A site made mostly of β-strands poses two chemical problems at once. Its exposed backbone needs hydrogen-bond partners, while its side chains, here a mixture of aromatic rings and long charged groups, need compatible neighbours. The target in this case is a GNAT family protein, and the binder is an 88-residue miniprotein.

Target sequence: MLERPDIRALAAELGQADLELGESWCLVALLDEIGKPTALGAVGPSGRPDWASINLIGVREAKRSQGSGTRLHAHLLARAAQEFGWHVGRTEAENHAMRRVFERNGSREKARQLYFRPALP

Starting binder: MLLFEYDDEEISIHLYLMKDGSLPQIIIKKNDDDPDFDALDLVDKDEILGFEPADELLTFEEMLELIKKYVITENIIEIEGISPKNKN

A model of the two together, with the target as the first chain:
Amino acid sequence: MLERPDIRALAAELGQADLELGESWCLVALLDEIGKPTALGAVGPSGRPDWASINLIGVREAKRSQGSGTRLHAHLLARAAQEFGWHVGRTEAENHAMRRVFERNGSREKARQLYFRPALP
Amino acid sequence: MLLFEYDDEEISIHLYLMKDGSLPQIIIKKNDDDPDFDALDLVDKDEILGFEPADELLTFEEMLELIKKYVITENIIEIEGISPKNKN
Repeated sequence: MLERPDIRALAAELGQADLELGESWCLVALLDEIGKPTALGAVGPSGRPDWASINLIGVREAKRSQGSGTRLHAHLLARAAQEFGWHVGRTEAENHAMRRVFERNGSREKARQLYFRPALP
Repeated sequence: MLLFEYDDEEISIHLYLMKDGSLPQIIIKKNDDDPDFDALDLVDKDEILGFEPADELLTFEEMLELIKKYVITENIIEIEGISPKNKN
């Protein structure tokens, strides 16, 4: 699926031009009525047994705020449930749109990770 | 290396020193009834300077003073849920 030029192009538009997926990962794409990709996500093993990792790559800008992220997330959760009892996703705290997508499908904030760099002159 | 640790029944706050000399990752984790995991499990183990506690952990005030010398580059939320697979 990542071999499709239109999928690769959408990944680049979403800031992930170098997107690569492991062998056990499943890519999900939402398509519009003419078959053009509008949203991308992926699901795969998290490294913890029985836990899936959910990657909401994104929704094309013109299609945002129309429920596409929630639909994408629901597809990823359904895929994860085939093999995993639990799931985890990650997003920036200030990405309020993505946070709402996770919350609408019943996922809850568990932890925060803060990273730092020295305050350089 | 673990520089600061606070744990109670509701929350864990850990600060780990990174290998690249940047301020360590701070992890703030809820201690609810979800499946058991450690705040250390959220750490990027290849990027921290060892797993051992420092000889003397920082107090909360010392930790706050330390982080004033830094800027936040990422504030990542871990969002979890149950995807109930048939367990029987």

All structures and outcomes are computed rather than measured, with each mutation's effect inferred from a prediction of the interface. Mutations are always in the binder, and each mutant is made from and compared with the incumbent, the best design so far.

## Mutant 1

Lysine 30 to isoleucine alters a loop residue that lies against target Lys110 and hydrogen-bonds to the backbone of target Glu109. Predicted binding is essentially unchanged, and the starting design stays. Isoleucine loses the Glu109 bond but keeps backbone pairing with Lys110, suggesting that the amine contributes little.

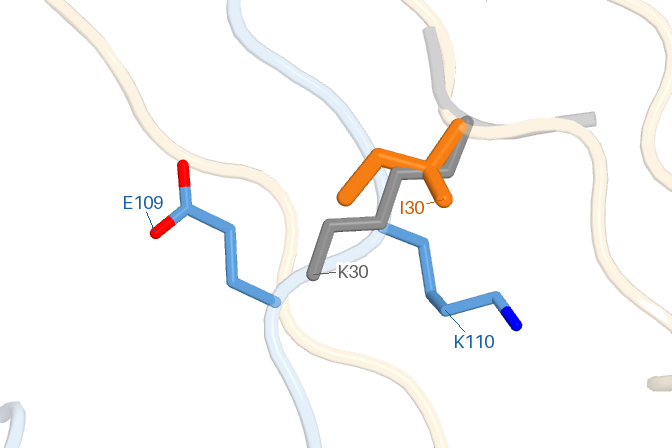
Lysine 30 to isoleucine, with the old side chain gray, the new one orange, and target Glu109 and Lys110 blue. In every panel, a dashed line is a polar contact in that particular model; some don't hold up in repeat predictions, and the text doesn't count them.

## Mutant 2

Isoleucine 76 to valine shortens a strand residue touching target Arg90, Glu92 and Tyr115. This is predicted to diminish binding. Of the three, valine reaches only Arg90, so lost packing is the likely cost.

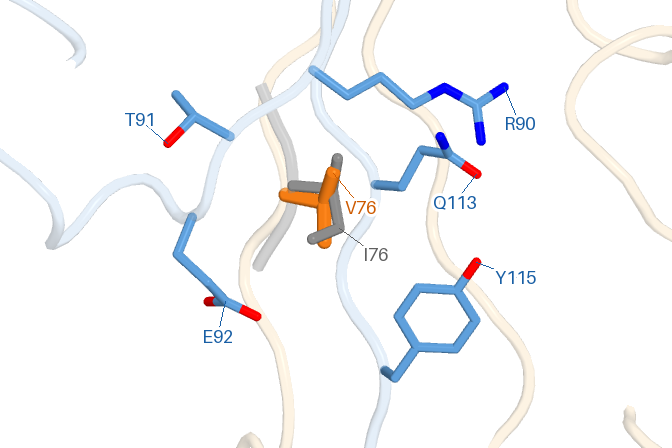
Isoleucine 76 to valine, with target Arg90, Glu92 and Tyr115.

## Mutant 3

Proline 24 to isoleucine changes a third-strand residue that only grazes target Leu114 and Phe116. The mutation is predicted to boost binding and is carried forward. Isoleucine meets target Tyr115, while binder Leu23 and Gln25 gain backbone bonds to target Phe116 and Leu114. Proline lacks an amide hydrogen and restricts the backbone, so its removal probably lets the strand pair more regularly.

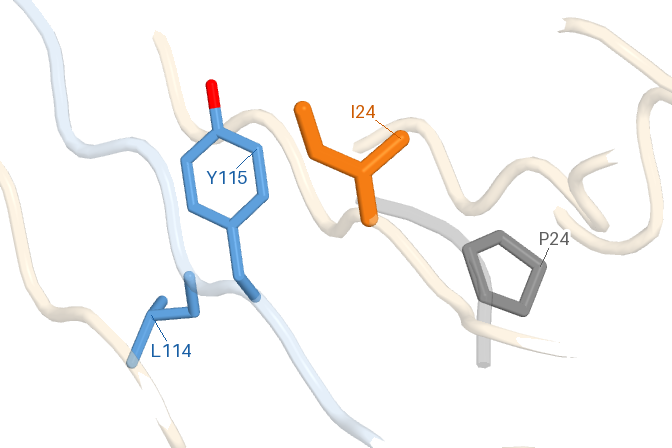
Proline 24 to isoleucine, with target Leu114 and Tyr115.

## Mutant 4

Leucine 23 to phenylalanine, lysine 29 to glutamine and tyrosine 70 to phenylalanine come together. Leu23 touches target Phe116, Lys29 pairs with target Lys110, and Tyr70 covers target Phe116, Arg117 and Pro118. Predicted stability holds level, and the incumbent remains. All three replacements keep these contacts, which apparently need neither the amine nor the hydroxyl.

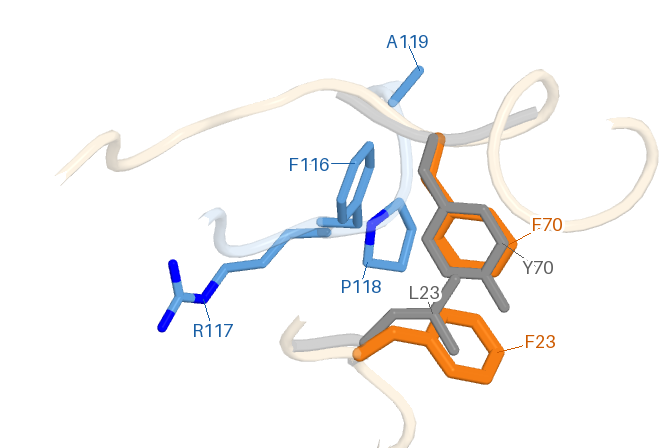
Tyrosine 70 and leucine 23 to phenylalanine, with target Phe116 through Ala119.

## Mutant 5

The fourth strand receives valine 71 to aspartate, asparagine 75 to serine and glutamate 78 to phenylalanine. On the target, Val71 touches Ala119, Asn75 contacts Ala93, Arg112 and Leu114, and Glu78 forms a salt bridge with Arg90. Binding is predicted to stay about the same, and none is kept. Serine retains only backbone pairing, while phenylalanine spreads over target Val88, Arg90, Ala111 and Gln113, perhaps offsetting the lost polar contacts.

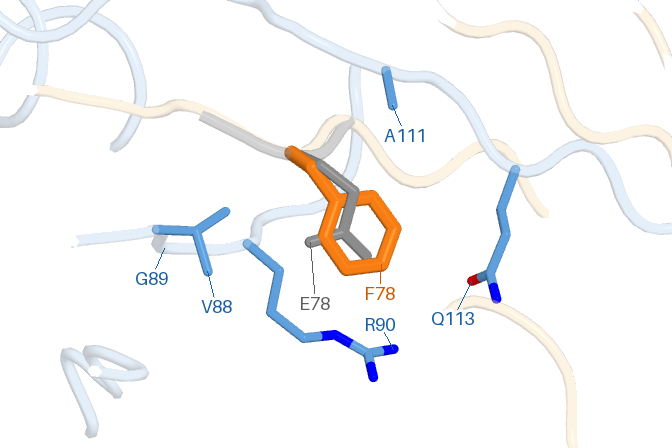
Glutamate 78 to phenylalanine, with target Val88, Arg90, Ala111 and Gln113.

## Mutant 6

Leucine 23 to valine trims a side chain resting on target Phe116. The predicted effect is neutral, so leucine stays. Valine loses the packing but preserves the backbone bond, which may matter more.

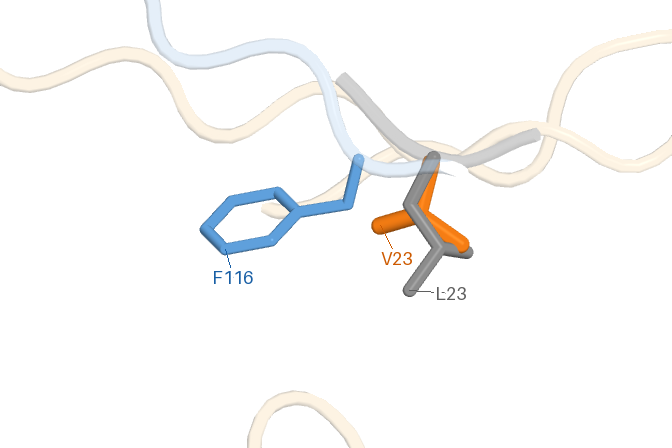
Leucine 23 to valine, with target Phe116.

## Mutant 7

Isoleucine 27 to leucine accompanies two loop mutations, phenylalanine 37 to methionine and lysine 87 to isoleucine. On the target, Ile27 touches Leu114, Phe37 meets Arg48, Trp51, Lys110 and Ala111, and Lys87 reaches Glu83 and Phe84. Predicted binding hardly moves, and the incumbent stands. Of those side-chain contacts, only the one to Lys110 survives, so the others seem dispensable here.

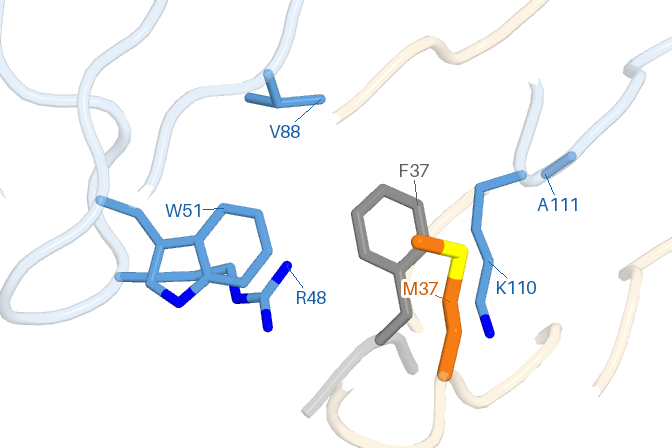
Phenylalanine 37 to methionine, with target Arg48, Trp51, Lys110 and Ala111.

## Mutant 8

Isoleucine 82 to valine shrinks a loop residue lying on target Trp86. The complex is predicted to be about as stable, and isoleucine is retained. Valine still reaches the indole, which probably suffices.

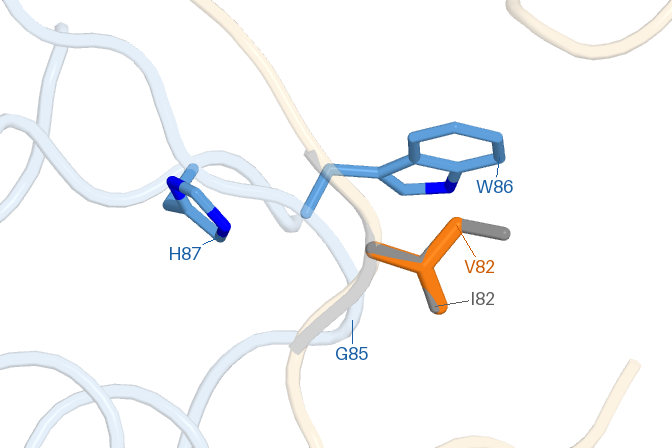
Isoleucine 82 to valine, with target Gly85, Trp86 and His87.

## Mutant 9

Glutamate 78 to valine removes a carboxylate that bonds with target Arg90 and Gln113. The mutant is predicted to stabilize the complex and becomes the incumbent. Valine keeps the backbone pairing and nestles against target Ala111 and Gln113. Its β-branched shape, which the phenylalanine tried earlier lacks, suits a strand and may outweigh the lost salt bridge.

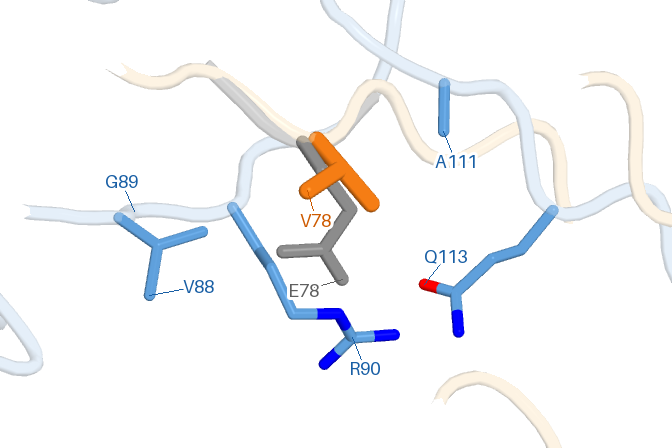
Glutamate 78 to valine, with target Arg90, Ala111 and Gln113.

## Mutant 10

Glycine 81 to tyrosine adds a ring where the fourth strand's backbone pairs with target His87. The change is predicted to destabilize the complex. Tyrosine contacts target Leu77, His87 and Asn105 through Ser107, but binder Glu80 and Ser83 lose packing, suggesting that the ring displaces its neighbours.

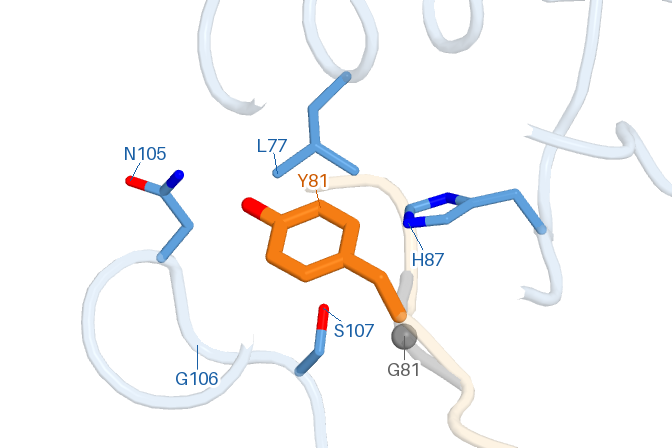
Glycine 81 to tyrosine, with target Leu77, His87 and Asn105 through Ser107.

## Mutant 11

This mutant combines leucine 42 to serine, valine 71 to proline and glutamate 80 to asparagine. Leu42 touches target Gln113, Val71 touches target Ala119, and Glu80 forms a salt bridge with target Arg108. Together they are predicted to diminish binding. Serine trades packing for a hydrogen bond, proline leaves Ala119, and the salt bridge disappears. Any of these could be responsible, as could proline's poor fit in a strand.

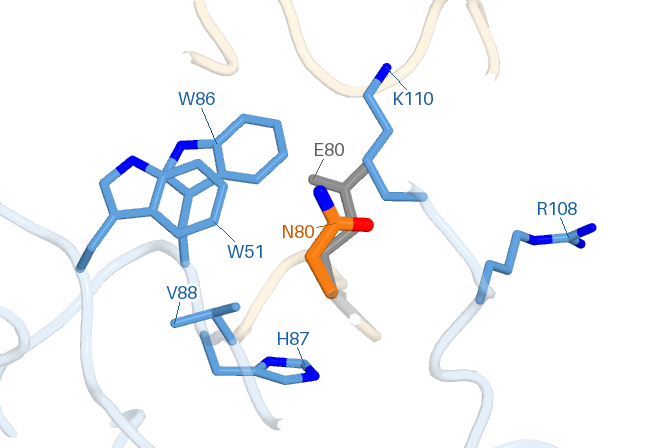
Glutamate 80 to asparagine, with target Trp51, Arg108 and Lys110.

## Mutant 12

Glycine 81 to threonine places a small branched side chain at the position paired with target His87. It is predicted to diminish binding, despite new packing and a hydrogen bond to target Ser107. The contacts do not explain this, though tyrosine's similar result suggests that glycine's size or flexibility matters here.

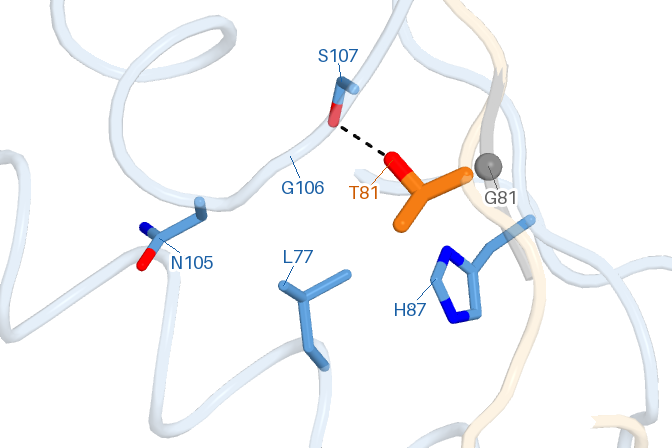
Glycine 81 to threonine, with target Leu77, His87 and Ser107.

## Mutant 13

Asparagine 75 to serine, isoleucine 77 to valine and glutamate 80 to asparagine all fall in the fourth strand. The old residues pair with target Ala93, Thr91 and Arg108, respectively. The combination is predicted to boost binding greatly and becomes the incumbent.

This stretch of strand slips in register by one residue. Ser75 now pairs with target Gln113 and hydrogen-bonds to target Arg90, Val77 pairs with target Lys110 and Ala111, and Asn80 takes Gly81's place opposite target His87. Unchanged neighbours move too: Ile76 fills the site beside target Ala93 and Arg99, Val78 meets target Phe102, Ile79 meets target Trp51, and Glu74 forms a salt bridge with target Arg112. The realignment probably explains the gain, but no single mutation can be credited.

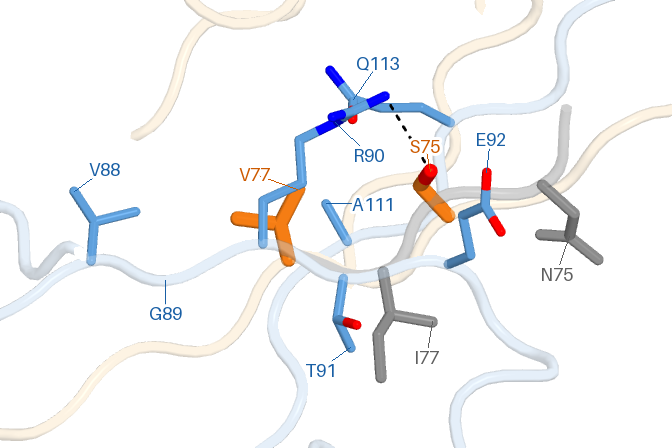
Isoleucine 77 to valine and asparagine 75 to serine, with target Arg90, Thr91, Ala111 and Gln113.

## Mutant 14

Valine 77 to phenylalanine enlarges the residue lying against target Ala111 and Gln113. This is predicted to destabilize the complex severely. Phenylalanine pairs with target Thr91 and sits by target Ala93 and Arg99, as isoleucine did. Larger side chains here appear to favor the earlier register.

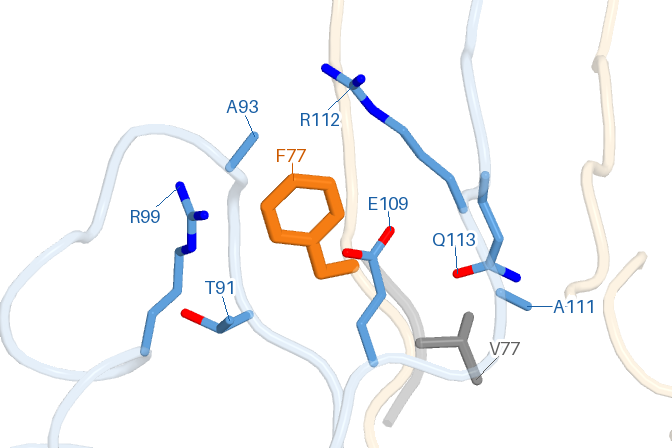
Valine 77 to phenylalanine, with target Thr91, Ala93, Arg99, Ala111 and Gln113.

## Mutant 15

Phenylalanine 37 to methionine, now alone, replaces a ring touching target Trp51 and Lys110. Predicted binding is much the same, and phenylalanine stays. Methionine keeps both contacts, so a flexible nonpolar chain seems adequate.

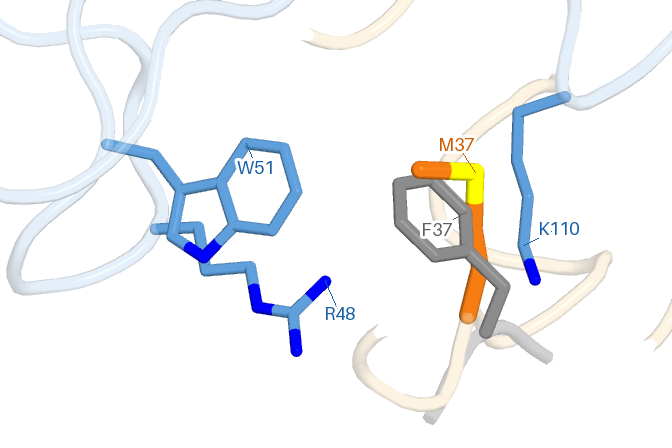
Phenylalanine 37 to methionine, with target Arg48, Trp51 and Lys110.

## Mutant 16

Lysine 29 to alanine, leucine 42 to valine and isoleucine 72 to leucine are combined. The first two positions bond through their backbones to target Lys110 and Gln113, while Ile72 touches target Leu114 and Phe116. The set is predicted to diminish binding sharply. Those contacts persist, leaving no clear local explanation. Elsewhere the third strand repacks: binder Gln25 moves from target Phe116 to Leu114, and binder Ile27 loses its contact there.

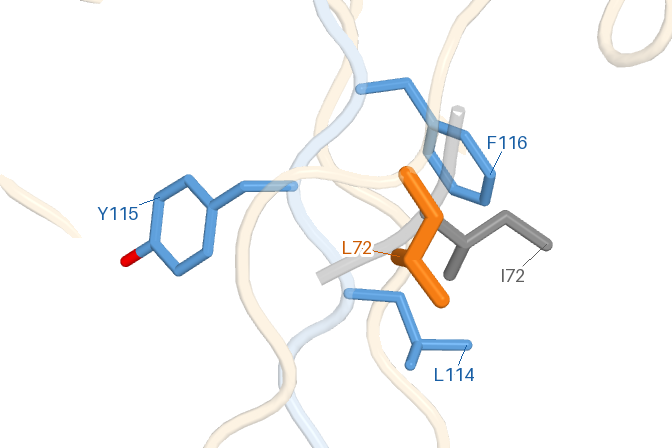
Isoleucine 72 to leucine, with target Leu114, Tyr115 and Phe116.

## Mutant 17

Tyrosine 70 to leucine removes the ring covering target Phe116, Arg117 and Pro118. The mutation is predicted to destabilize the complex greatly. Leucine touches the same residues, but the third strand again repacks. Since phenylalanine is tolerated in mutant 4, albeit in an earlier background, a flat aromatic face may be what counts.

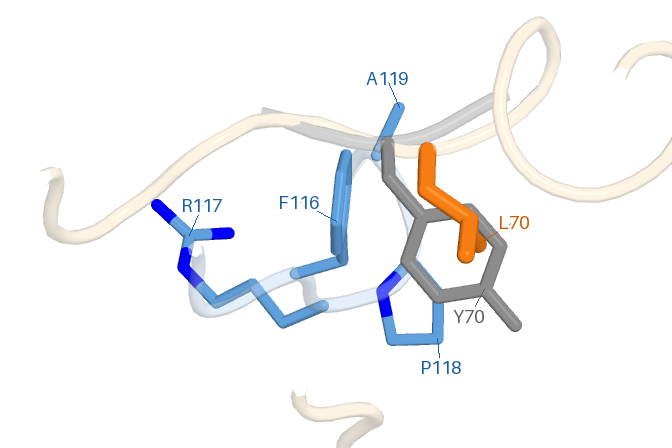
Tyrosine 70 to leucine, with target Phe116, Arg117 and Pro118.

## Mutant 18

One loop receives aspartate 34 to serine, proline 35 to aspartate and aspartate 36 to lysine. On the target, Asp34 forms salt bridges with Arg108 and Lys110, Pro35 rests on Trp51 and Trp86, and Asp36 bonds through its backbone to Arg48. The trio is predicted to diminish binding steeply. The Arg48 bond survives, but the salt bridges vanish and a carboxylate now lies against the tryptophans. Poorer charge matching and the cost of desolvating aspartate are both plausible causes.

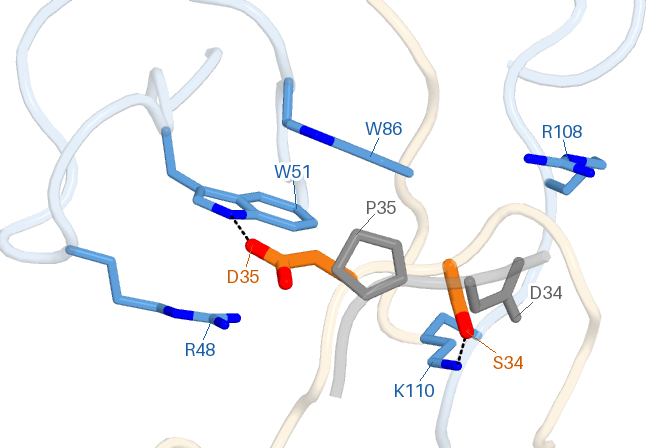
Proline 35 to aspartate and aspartate 34 to serine, with target Trp51, Trp86, Arg108 and Lys110.

## Mutant 19

Leucine 42 to phenylalanine, valine 71 to isoleucine and threonine 73 to serine alter residues whose backbones bond to target Gln113, Arg117 and Tyr115, respectively. They are predicted to destabilize the complex strongly. Ile71 and Ser73 stay paired, but Phe42 leaves Gln113 for target Ser46 and Val88, and the third strand repacks. A displaced loop may contribute, though the three effects cannot be separated.

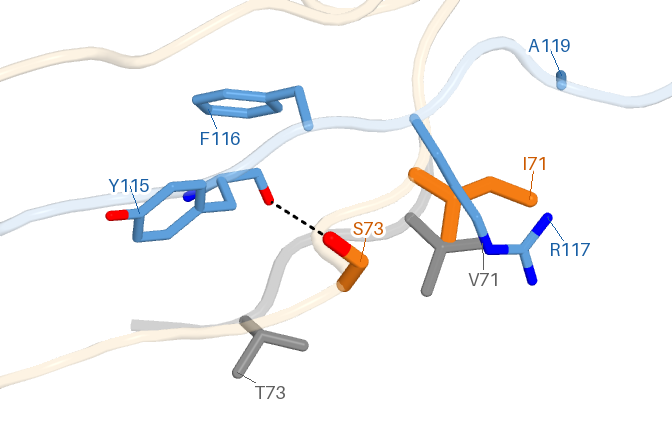
Valine 71 to isoleucine and threonine 73 to serine, with target Tyr115, Arg117 and Ala119.

## What the predictions favor

Mutant 13 is the best design and is predicted to bind far better than the starting binder. It carries proline 24 to isoleucine, asparagine 75 to serine, isoleucine 77 to valine, glutamate 78 to valine and glutamate 80 to asparagine.

Final binder: MLLFEYDDEEISIHLYLMKDGSLIQIIIKKNDDDPDFDALDLVDKDEILGFEPADELLTFEEMLELIKKYVITESIVVINGISPKNKN

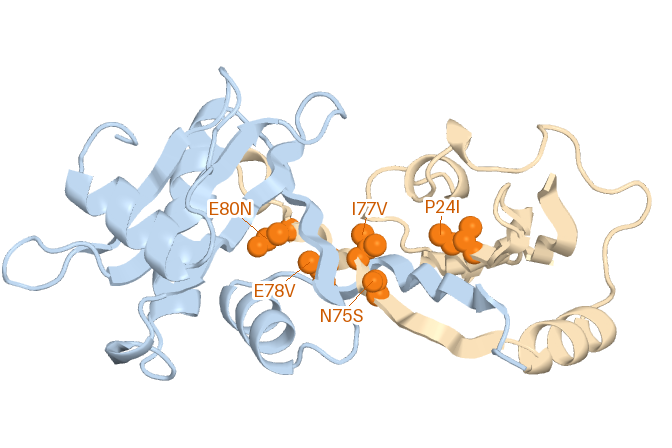
The final complex, with the target pale blue, the binder pale orange and side chains that differ from the start as orange spheres.

The predictions favor a binder that pairs two strands with the target's backbone in a particular register. In the fourth strand, this means β-branched nonpolar residues at binder positions 76 to 79, with the compact valine at 77, flanked by polar Glu74, Ser75 and Asn80. Around that core, they favor an aromatic ring at 70 over target Phe116 and Pro118, and a loop offering an acid at 34 to target Arg108 and Lys110 and nonpolar residues at 35 and 37 to the target's tryptophans. They disfavor proline at 24, bulk at 77, leucine at 70 and, at least in the earlier register, replacing Gly81. Extra contacts alone do not reliably improve predicted binding, and even conservative mutations are best avoided where they disturb the neighbouring strand.